# A nanobody against radial spoke head 14 homolog

Target, radial spoke head 14 homolog from Percomorphaceae (possibly a single domain): PEHPQNQREDSYLILMDPNRAPVAFGRRAVPQLFEQLQVQDPAHKVRALTSLCDLVHDPERLYQTVTGGFLEQLQVQLQDEDDAVRSKTCELLHLVMNHSIGR

Starting nanobody: QVQLQESGGGTVQPGGSLKLSCSAAPEDTIFLRGMGWFRQAPGQEREFVAGIYLFTGNTYYADSVKGRFTISRDNAMNAVYLQMNSVKAEDTAVYYCAALRLYLGISRPKNYAYWGQGTQVTVSS

Co-folded model of the target and the binder:
Amino acid sequence: PEHPQNQREDSYLILMDPNRAPVAFGRRAVPQLFEQLQVQDPAHKVRALTSLCDLVHDPERLYQTVTGGFLEQLQVQLQDEDDAVRSKTCELLHLVMNHSIGR
Amino acid sequence: QVQLQESGGGTVQPGGSLKLSCSAAPEDTIFLRGMGWFRQAPGQEREFVAGIYLFTGNTYYADSVKGRFTISRDNAMNAVYLQMNSVKAEDTAVYYCAALRLYLGISRPKNYAYWGQGTQVTVSS
């Protein structure tokens, strides 16, 4: 499946999506979003996790997430003190497990 | 079980320079997310000096060393370096290399899973 998640067609609409973290181009996208989970701000973490949920629909990004050892990182986020972080982490894990089983 | 090896410590005059190195076995580094330097003077708590997230190369510094110290990594990402310039007496401490296995805040010692044995830096006045 082809996807334009690394490119915006409506660049003249210069509004940051408040529910998503900015996504780096190419192979840096997944690791860079996971790095953002080190911040303390729960809203920041939720935005990064939400962007990761978008990305793992792409088979290459899913593969990178699984093979890069990032699933251990998500176990940490499941223990986050913030309910929204834990909830979004569960959502991401379900996406990863469903896609991995089907693939 | 990651073994970190520091080197480069020693005695340096105020205003001088010193370069510390920290390495891990190549088979260990593929799972490390970041590395950092901490220091501890006698009677003081261990404090953050500098850190780097290994994949992105993003660097972070304690205010006390900004502009004087530089952290870097080698291309193989199995070693990090701390270039210490314009050193001061208050930089005298044991310097520890540490490594993150998870993306956690870079400045907190408790976030680091692996620690080196430490190397002494003495700034003689």
């Amino acid at each position: 499946p082809e996807h334009p998640q690394n490119q915006r067609e409506d660049s003249y609409l210069i509004l940051m999506d408040p529910n998503r973290a900015p996504v780096a181009f190419g192979r840096r996208a997944v690791p860079q979003l996971f790095e953002q989970l080190q911040v303390q701000d729960p809203a920041h973490k939720v935005r990064a996790l939400t962007s990761l949920c978008d990305l793992v629909h792409d088979p290459e990004r899913l593969y990178q997430t699984v093979t890069g050892g990032f699933l251990e990182q998500l176990q940490v986020q499941l223990q986050d003190e913030d309910d929204a972080v834990r909830s979004k982490t569960c959502e991401l894990l379900h996406l990863v497990m469903n896609h991995s089983i089907g693939r | 079980q990651v073994q970190l090896q520091e080197s480069g410590g020693g005695t340096v005059q105020p205003g001088g320079s010193l370069k510390l190195s920290c390495s891990a076995a190549p088979e260990d580094t593929i799972f490390l997310r970041g590395m950092g330097w901490f220091r501890q003077a006698p009677g003081q708590e261990r404090e953050f000096v500098a850190g780097i997230y290994l994949f992105t190369g993003n660097t972070y510094y304690a205010d006390s060393v900004k502009g004087r110290f530089t952290i870097s990594r080698d291309n193989a990402m199995n070693a990090v370096y701390l270039q210490m310039n314009s050193v001061k007496a208050e930089d005298t401490a044991v310097y520890y290399c540490a490594a993150l296995r998870l993306y956690l805040g870079i400045s907190r010692p408790k976030n680091y899973a692996y620690w080196g044995q430490g190397t002494q830096v003495t700034v003689s006045s």

The site is largely helical. The binder's CDR2 lies against the target's Arg28, Pro31, Gln32, Glu35 and Gln38, while CDR3 reaches Phe34, Glu35, Phe70, Glu72, Gln73 and Val76. CDR1 meets the target's Gly68 to Phe70.

Every structure and outcome here is a computed prediction, not a measurement. Numbering is sequential along each chain, with no antibody scheme. Each round edits the binder and is compared with the parent, the best design so far.

## CDR2 and CDR3 along the helices

Round 1. What does F55H + Y103N do?

Prediction: It ranks far lower, with no reliable pose. In the parent, Phe55 rests on the target's Arg28 and Pro31, and Tyr103 on Phe34, Glu35, Phe70 and Gln73. Smaller, more polar side chains probably cover these surfaces poorly, though either edit could be responsible.

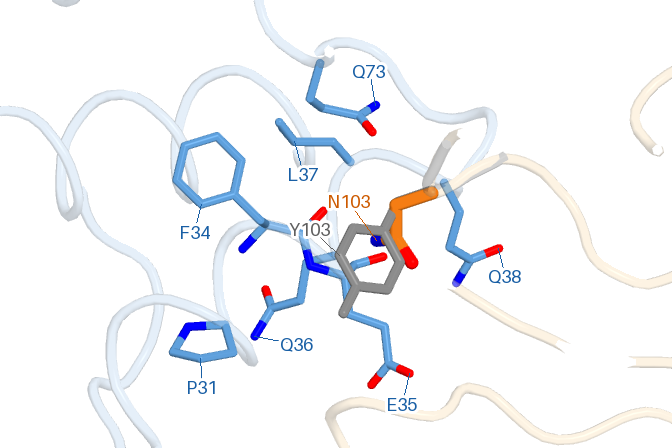
Y103N (old side chain gray, new orange) on the parent's pose, near the target's Phe34, Glu35 and Gln73 (blue). In every panel, a dashed line is a polar contact in that particular model; the description keeps to bonds found in a majority of the models.

Round 2. How does L102K + R108L fare?

Prediction: Far below the parent, and without a dependable placement. Leu102 lies against the target's Glu72, Gln73 and Val76, whereas Arg108 has no steady partner. Lysine might pair with Glu72, but its charge may suit Val76 badly. The two edits cannot be separated.

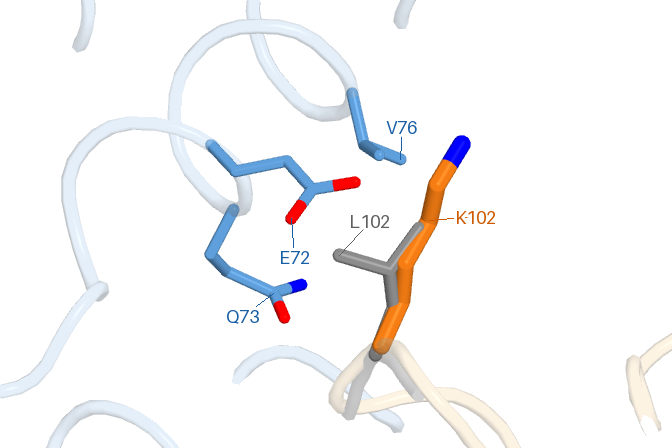
L102K on the parent's pose, beside the target's Glu72, Gln73 and Val76.

Round 3. Where does F55L + G105Y rank?

Prediction: Far lower, with its position unresolved. Leucine stays hydrophobic but lacks the flat ring that Phe55 lays on the target's Pro31. Tyrosine adds bulk where Gly105 only grazes the target's Gln38. Either change might disturb the fit.

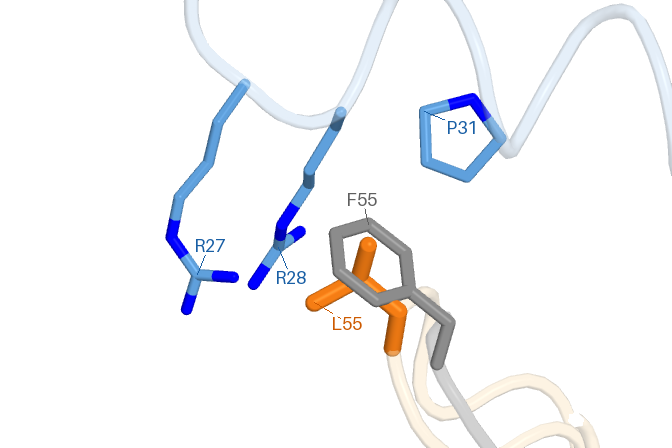
F55L near the target's Arg27, Arg28 and Pro31.

## Around the target's Gln38

Round 4. What follows from Y53G + G105Q?

Prediction: The design ranks higher and becomes the parent. Glycine gives up Tyr53's packing on the target's Glu35 and Gln38, and its hydrogen bond to Gln38. The long, polar Gln105 reaches the target's Gln40 and hydrogen-bonds to Lys45.

Backbone hydrogen bonds also appear, from the binder's Leu54 and Phe55 to Glu35 and from its Arg33 to Gln38. Arg33 leaves the target's Gly69 and Phe70, and the binder's Asn58 loses its bond to Glu35. Removing the ring may let CDR2 settle closer, but neither edit is tested alone.

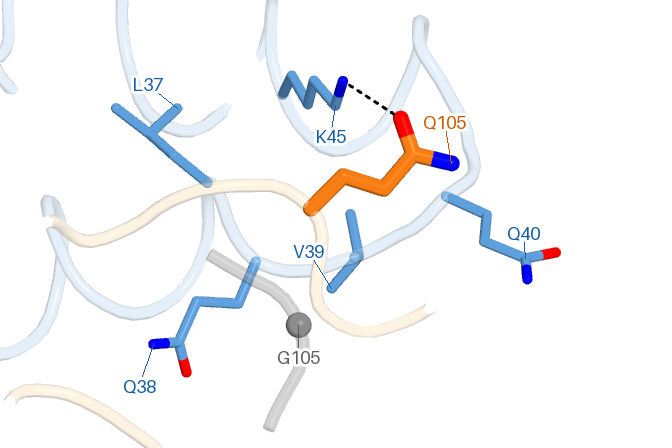
G105Q beside the target's Gln38, Gln40 and Lys45.

## CDR3 and CDR1

Round 5. What about L102N + R108N?

Prediction: This pair ranks far lower and yields no trustworthy pose. In this parent, Arg108 forms a salt bridge with the target's Glu81, which neutral asparagine cannot make. Asn102 also offers less nonpolar surface for the target's Val76. Both losses may matter.

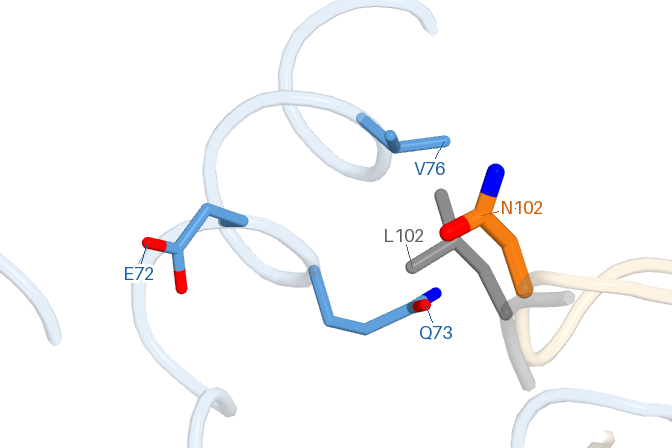
L102N by the target's Glu72, Gln73 and Val76.

Round 6. How does F31I + L102Y compare?

Prediction: It ranks higher, and both edits carry forward. Tyr102 covers the same target residues as leucine, Glu72, Gln73 and Val76, and the binder's Tyr103 gains packing on Gln73. A broad ring with a polar tip plausibly suits this mixed surface. Binder position 31 makes no steady contact before or after, but an indirect contribution remains possible.

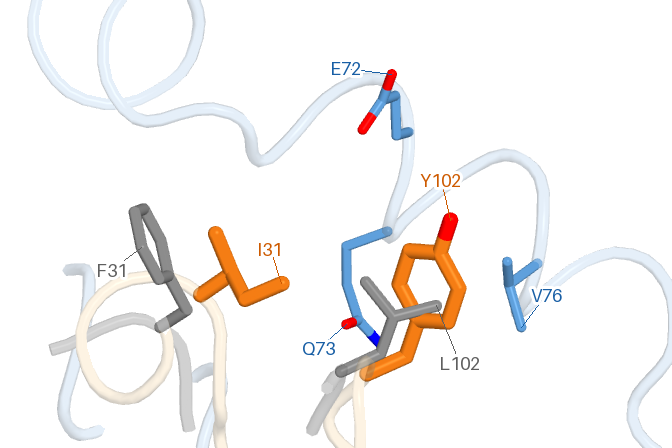
F31I + L102Y, with the target's Glu72, Gln73 and Val76.

Round 7. What happens with R33H?

Prediction: The rank drops far below the parent's. Arg33's backbone hydrogen bond to the target's Gln38 gives way to histidine contacts with Gly68 and Phe70. Some contacts form elsewhere, but the binder's Leu54 loses its bond to Glu35, and Phe55 leaves Arg28 and Gln32. The binder seems to shift at the expense of CDR2.

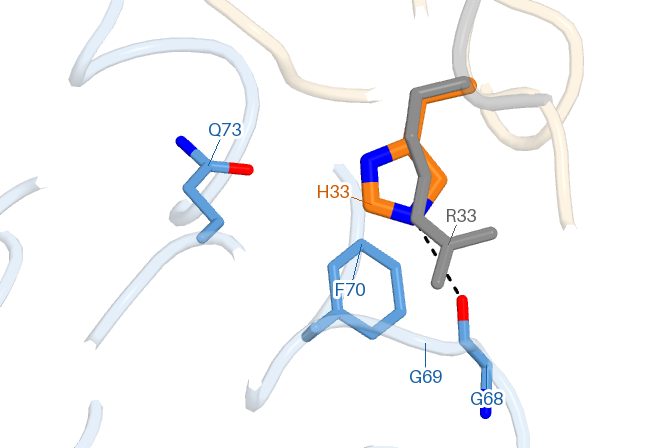
R33H, with the old binder laid onto the new pose, near the target's Gly68, Gly69 and Phe70.

Round 8. And G34D + L100F?

Prediction: These rank far lower, leaving the pose uncertain. The binder's Gly34 brushes the target's Gln38, and Leu100 sits against it. Both replacements are larger and may crowd that spot, and aspartate brings negative charge toward the target's Glu35.

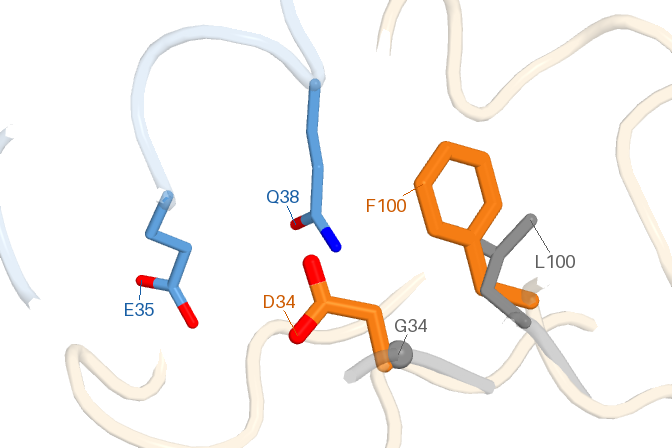
G34D + L100F on the parent's pose, near the target's Glu35 and Gln38.

## The CDR3 tip

Round 9. What is the effect of Y102N?

Prediction: Far lower in rank. Tyr102 spans the target's Glu72, Gln73 and Val76, but asparagine merely skims Gln38 and Gln73. This edit stands alone, so the drop belongs to position 102 and probably reflects lost coverage.

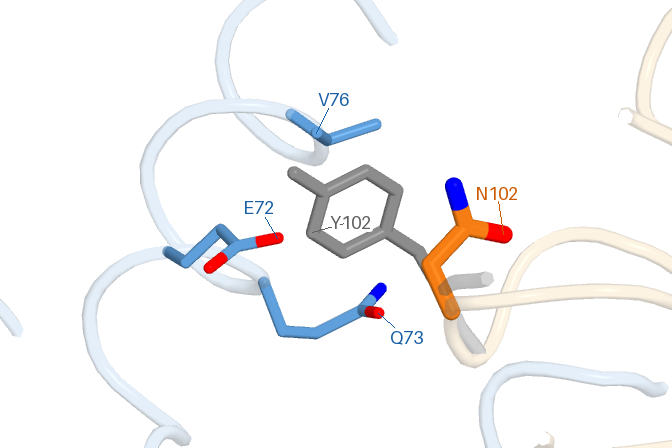
Y102N beside the target's Glu72, Gln73 and Val76.

Round 10. How does Y103R do?

Prediction: It falls far lower, and no convincing pose emerges. Tyr103 nestles among the target's Phe34, Glu35, Gln38 and Gln73, with a backbone hydrogen bond to Gln73. Arginine could complement Glu35, but a flexible, charged chain seems a poor partner for Phe34.

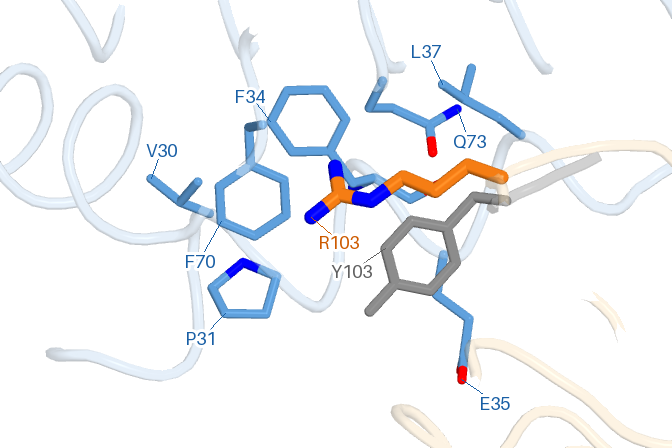
Y103R on the parent's pose, among the target's Phe34, Glu35, Phe70 and Gln73.

Round 11. And what of Y103L?

Prediction: Leucine ranks far lower too, with no settled pose. It could offer the target's Phe34 a hydrophobic surface, but it lacks tyrosine's reach, flat face and hydroxyl. Taken with arginine, this suggests that neither length nor hydrophobicity is enough.

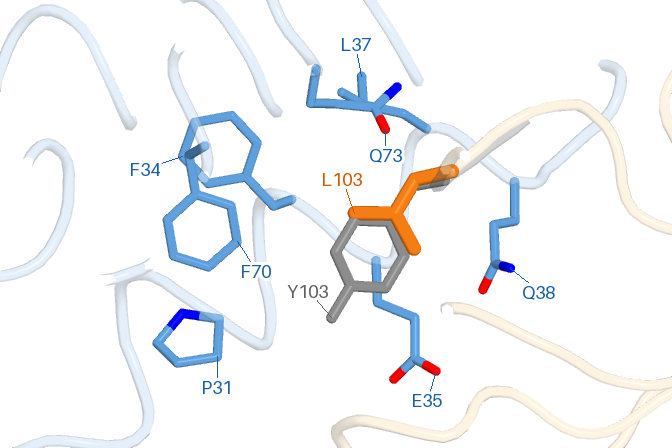
Y103L among the target's Phe34, Glu35, Gln38 and Phe70.

## CDR2 and its neighbors

Round 12. Where does F55Y + L104S land?

Prediction: Far lower, with no reliable placement. Tyrosine adds a hydroxyl to the ring lying on the target's Arg28, Pro31 and Gln32. Serine removes the hydrophobic side chain that Leu104 sets against the target's Val76. Either could explain the fall.

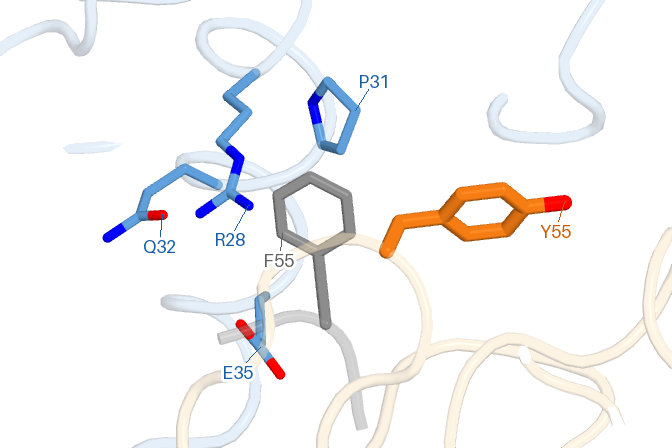
F55Y by the target's Arg28, Pro31, Gln32 and Glu35.

Round 13. What does N58S change?

Prediction: It ranks higher and is the new parent. Asparagine and serine each make only glancing contact with the target's Glu35, so the contacts do not explain the gain.

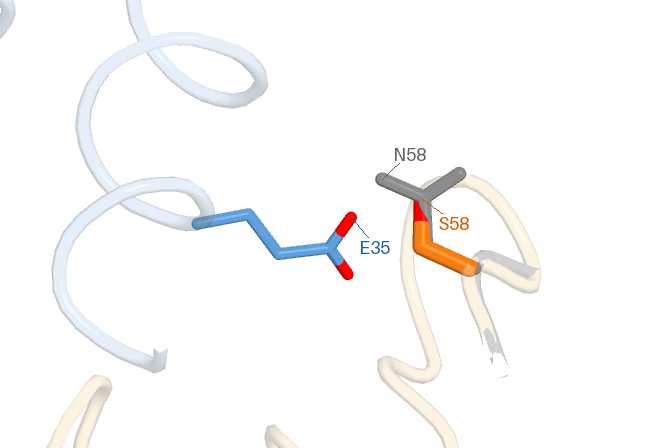
N58S near the target's Glu35.

Round 14. How does F55Y + T56Y turn out?

Prediction: The pair ranks far lower. Tyr55 keeps the target's Pro31 but loses Arg28 and Gln32. Tyr56 loses threonine's packing and side-chain hydrogen bond with the target's Glu35, although both backbone bonds survive. The binder's Ile106 also slips off Gln38. The added bulk may fit poorly against the helix.

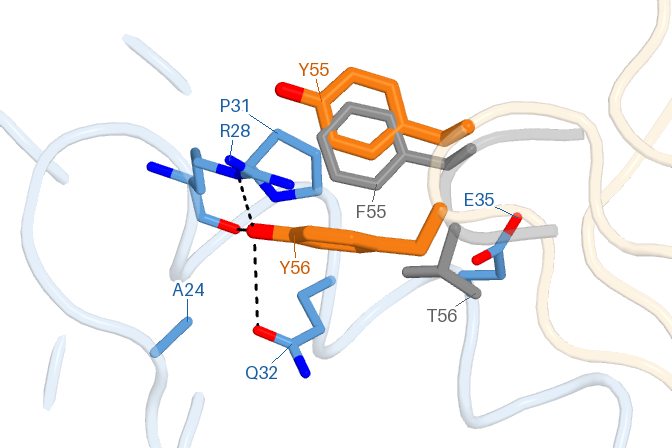
F55Y + T56Y along the target's Arg28, Pro31, Gln32 and Glu35.

## Facing the target's Glu72 and Val39

Round 15. What comes of Y102R?

Prediction: It ranks far below the parent. Tyr102 by now hydrogen-bonds to the target's Glu72. Arginine makes a salt bridge there and keeps Val76, but loses the packing on Glu72 and Gln73, while the binder's Ile106 leaves Gln38. An exposed charge pair apparently cannot replace the ring's coverage.

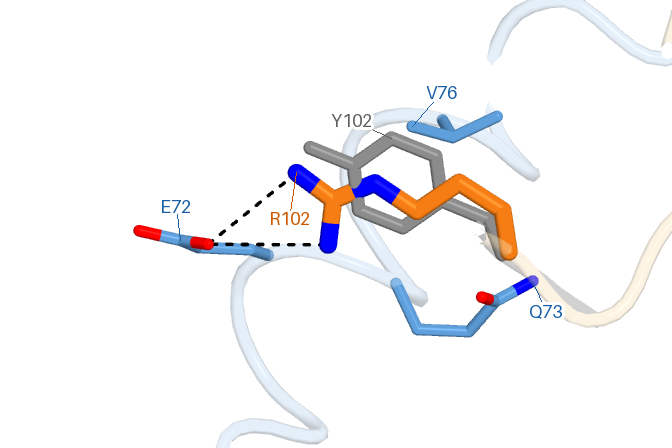
Y102R beside the target's Glu72, Gln73 and Val76.

Round 16. What does Y60K + Y102G give?

Prediction: A far lower rank. Lys60 touches the target's Val39 as tyrosine does, but Gly102 abandons Glu72 and Val76. The binder's Ser58 gains contacts with Glu35, Gln36 and Val39, while Thr56 loses packing on Glu35 and Gln105 leaves Gln40. Given round 9, the missing ring at 102 is the likelier cause, though Y60K is not tested alone.

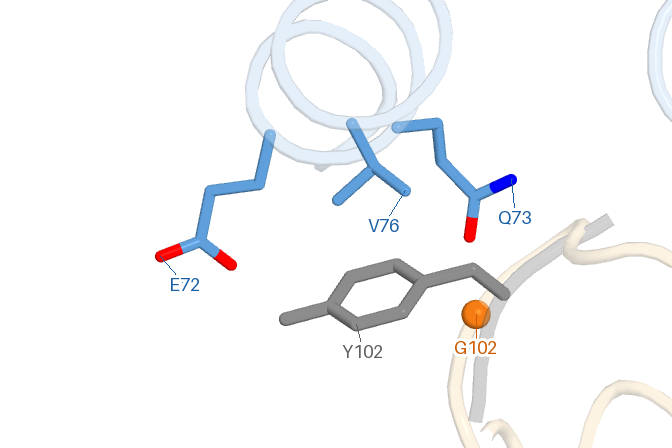
Y102G by the target's Glu72, Gln73 and Val76.

## What the target wants

The best design comes from round 13 and carries F31I + Y53G + N58S + L102Y + G105Q. It ranks far higher than the start, with a confidently predicted interface.

Final nanobody: QVQLQESGGGTVQPGGSLKLSCSAAPEDTIILRGMGWFRQAPGQEREFVAGIGLFTGSTYYADSVKGRFTISRDNAMNAVYLQMNSVKAEDTAVYYCAALRYYLQISRPKNYAYWGQGTQVTVSS

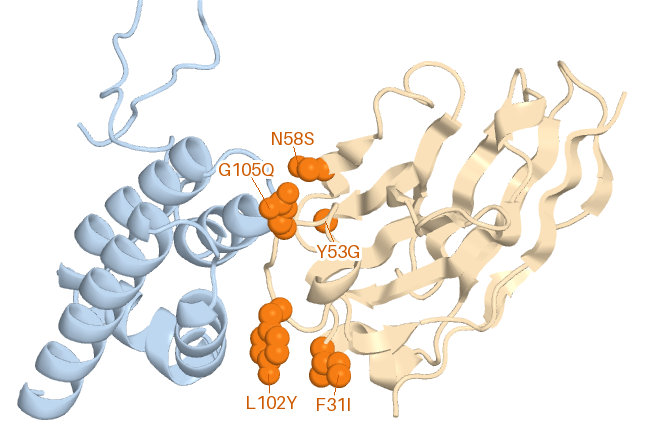
The final complex, target pale blue and binder pale orange, with side chains that differ from the start as orange spheres.

The predictions favor two tyrosines in CDR3. Tyr102 covers the target's Glu72, Gln73 and Val76, and Tyr103 lies against Phe34, Glu35, Gln38, Phe70 and Gln73. Around them, the best design keeps hydrophobic Leu100 and Ile106 on Gln38 and Leu104 on Val76, with polar Gln105 on Gln40 and positive Arg108 at Glu81.

In CDR2, they favor small residues at 53 and 58, Phe55 over the target's Pro31, and a compact hydroxyl-bearing Thr56, with the backbone of 54 to 56 bonded to Glu35. The evidence for 53, 55 and 56 comes only from paired edits. In CDR1, they favor keeping Arg33, whose backbone bonds to the target's Gln38.

The predictions argue against small or positively charged residues at binder position 102, arginine or leucine at 103, histidine at 33, and added bulk at 34 and 100 together.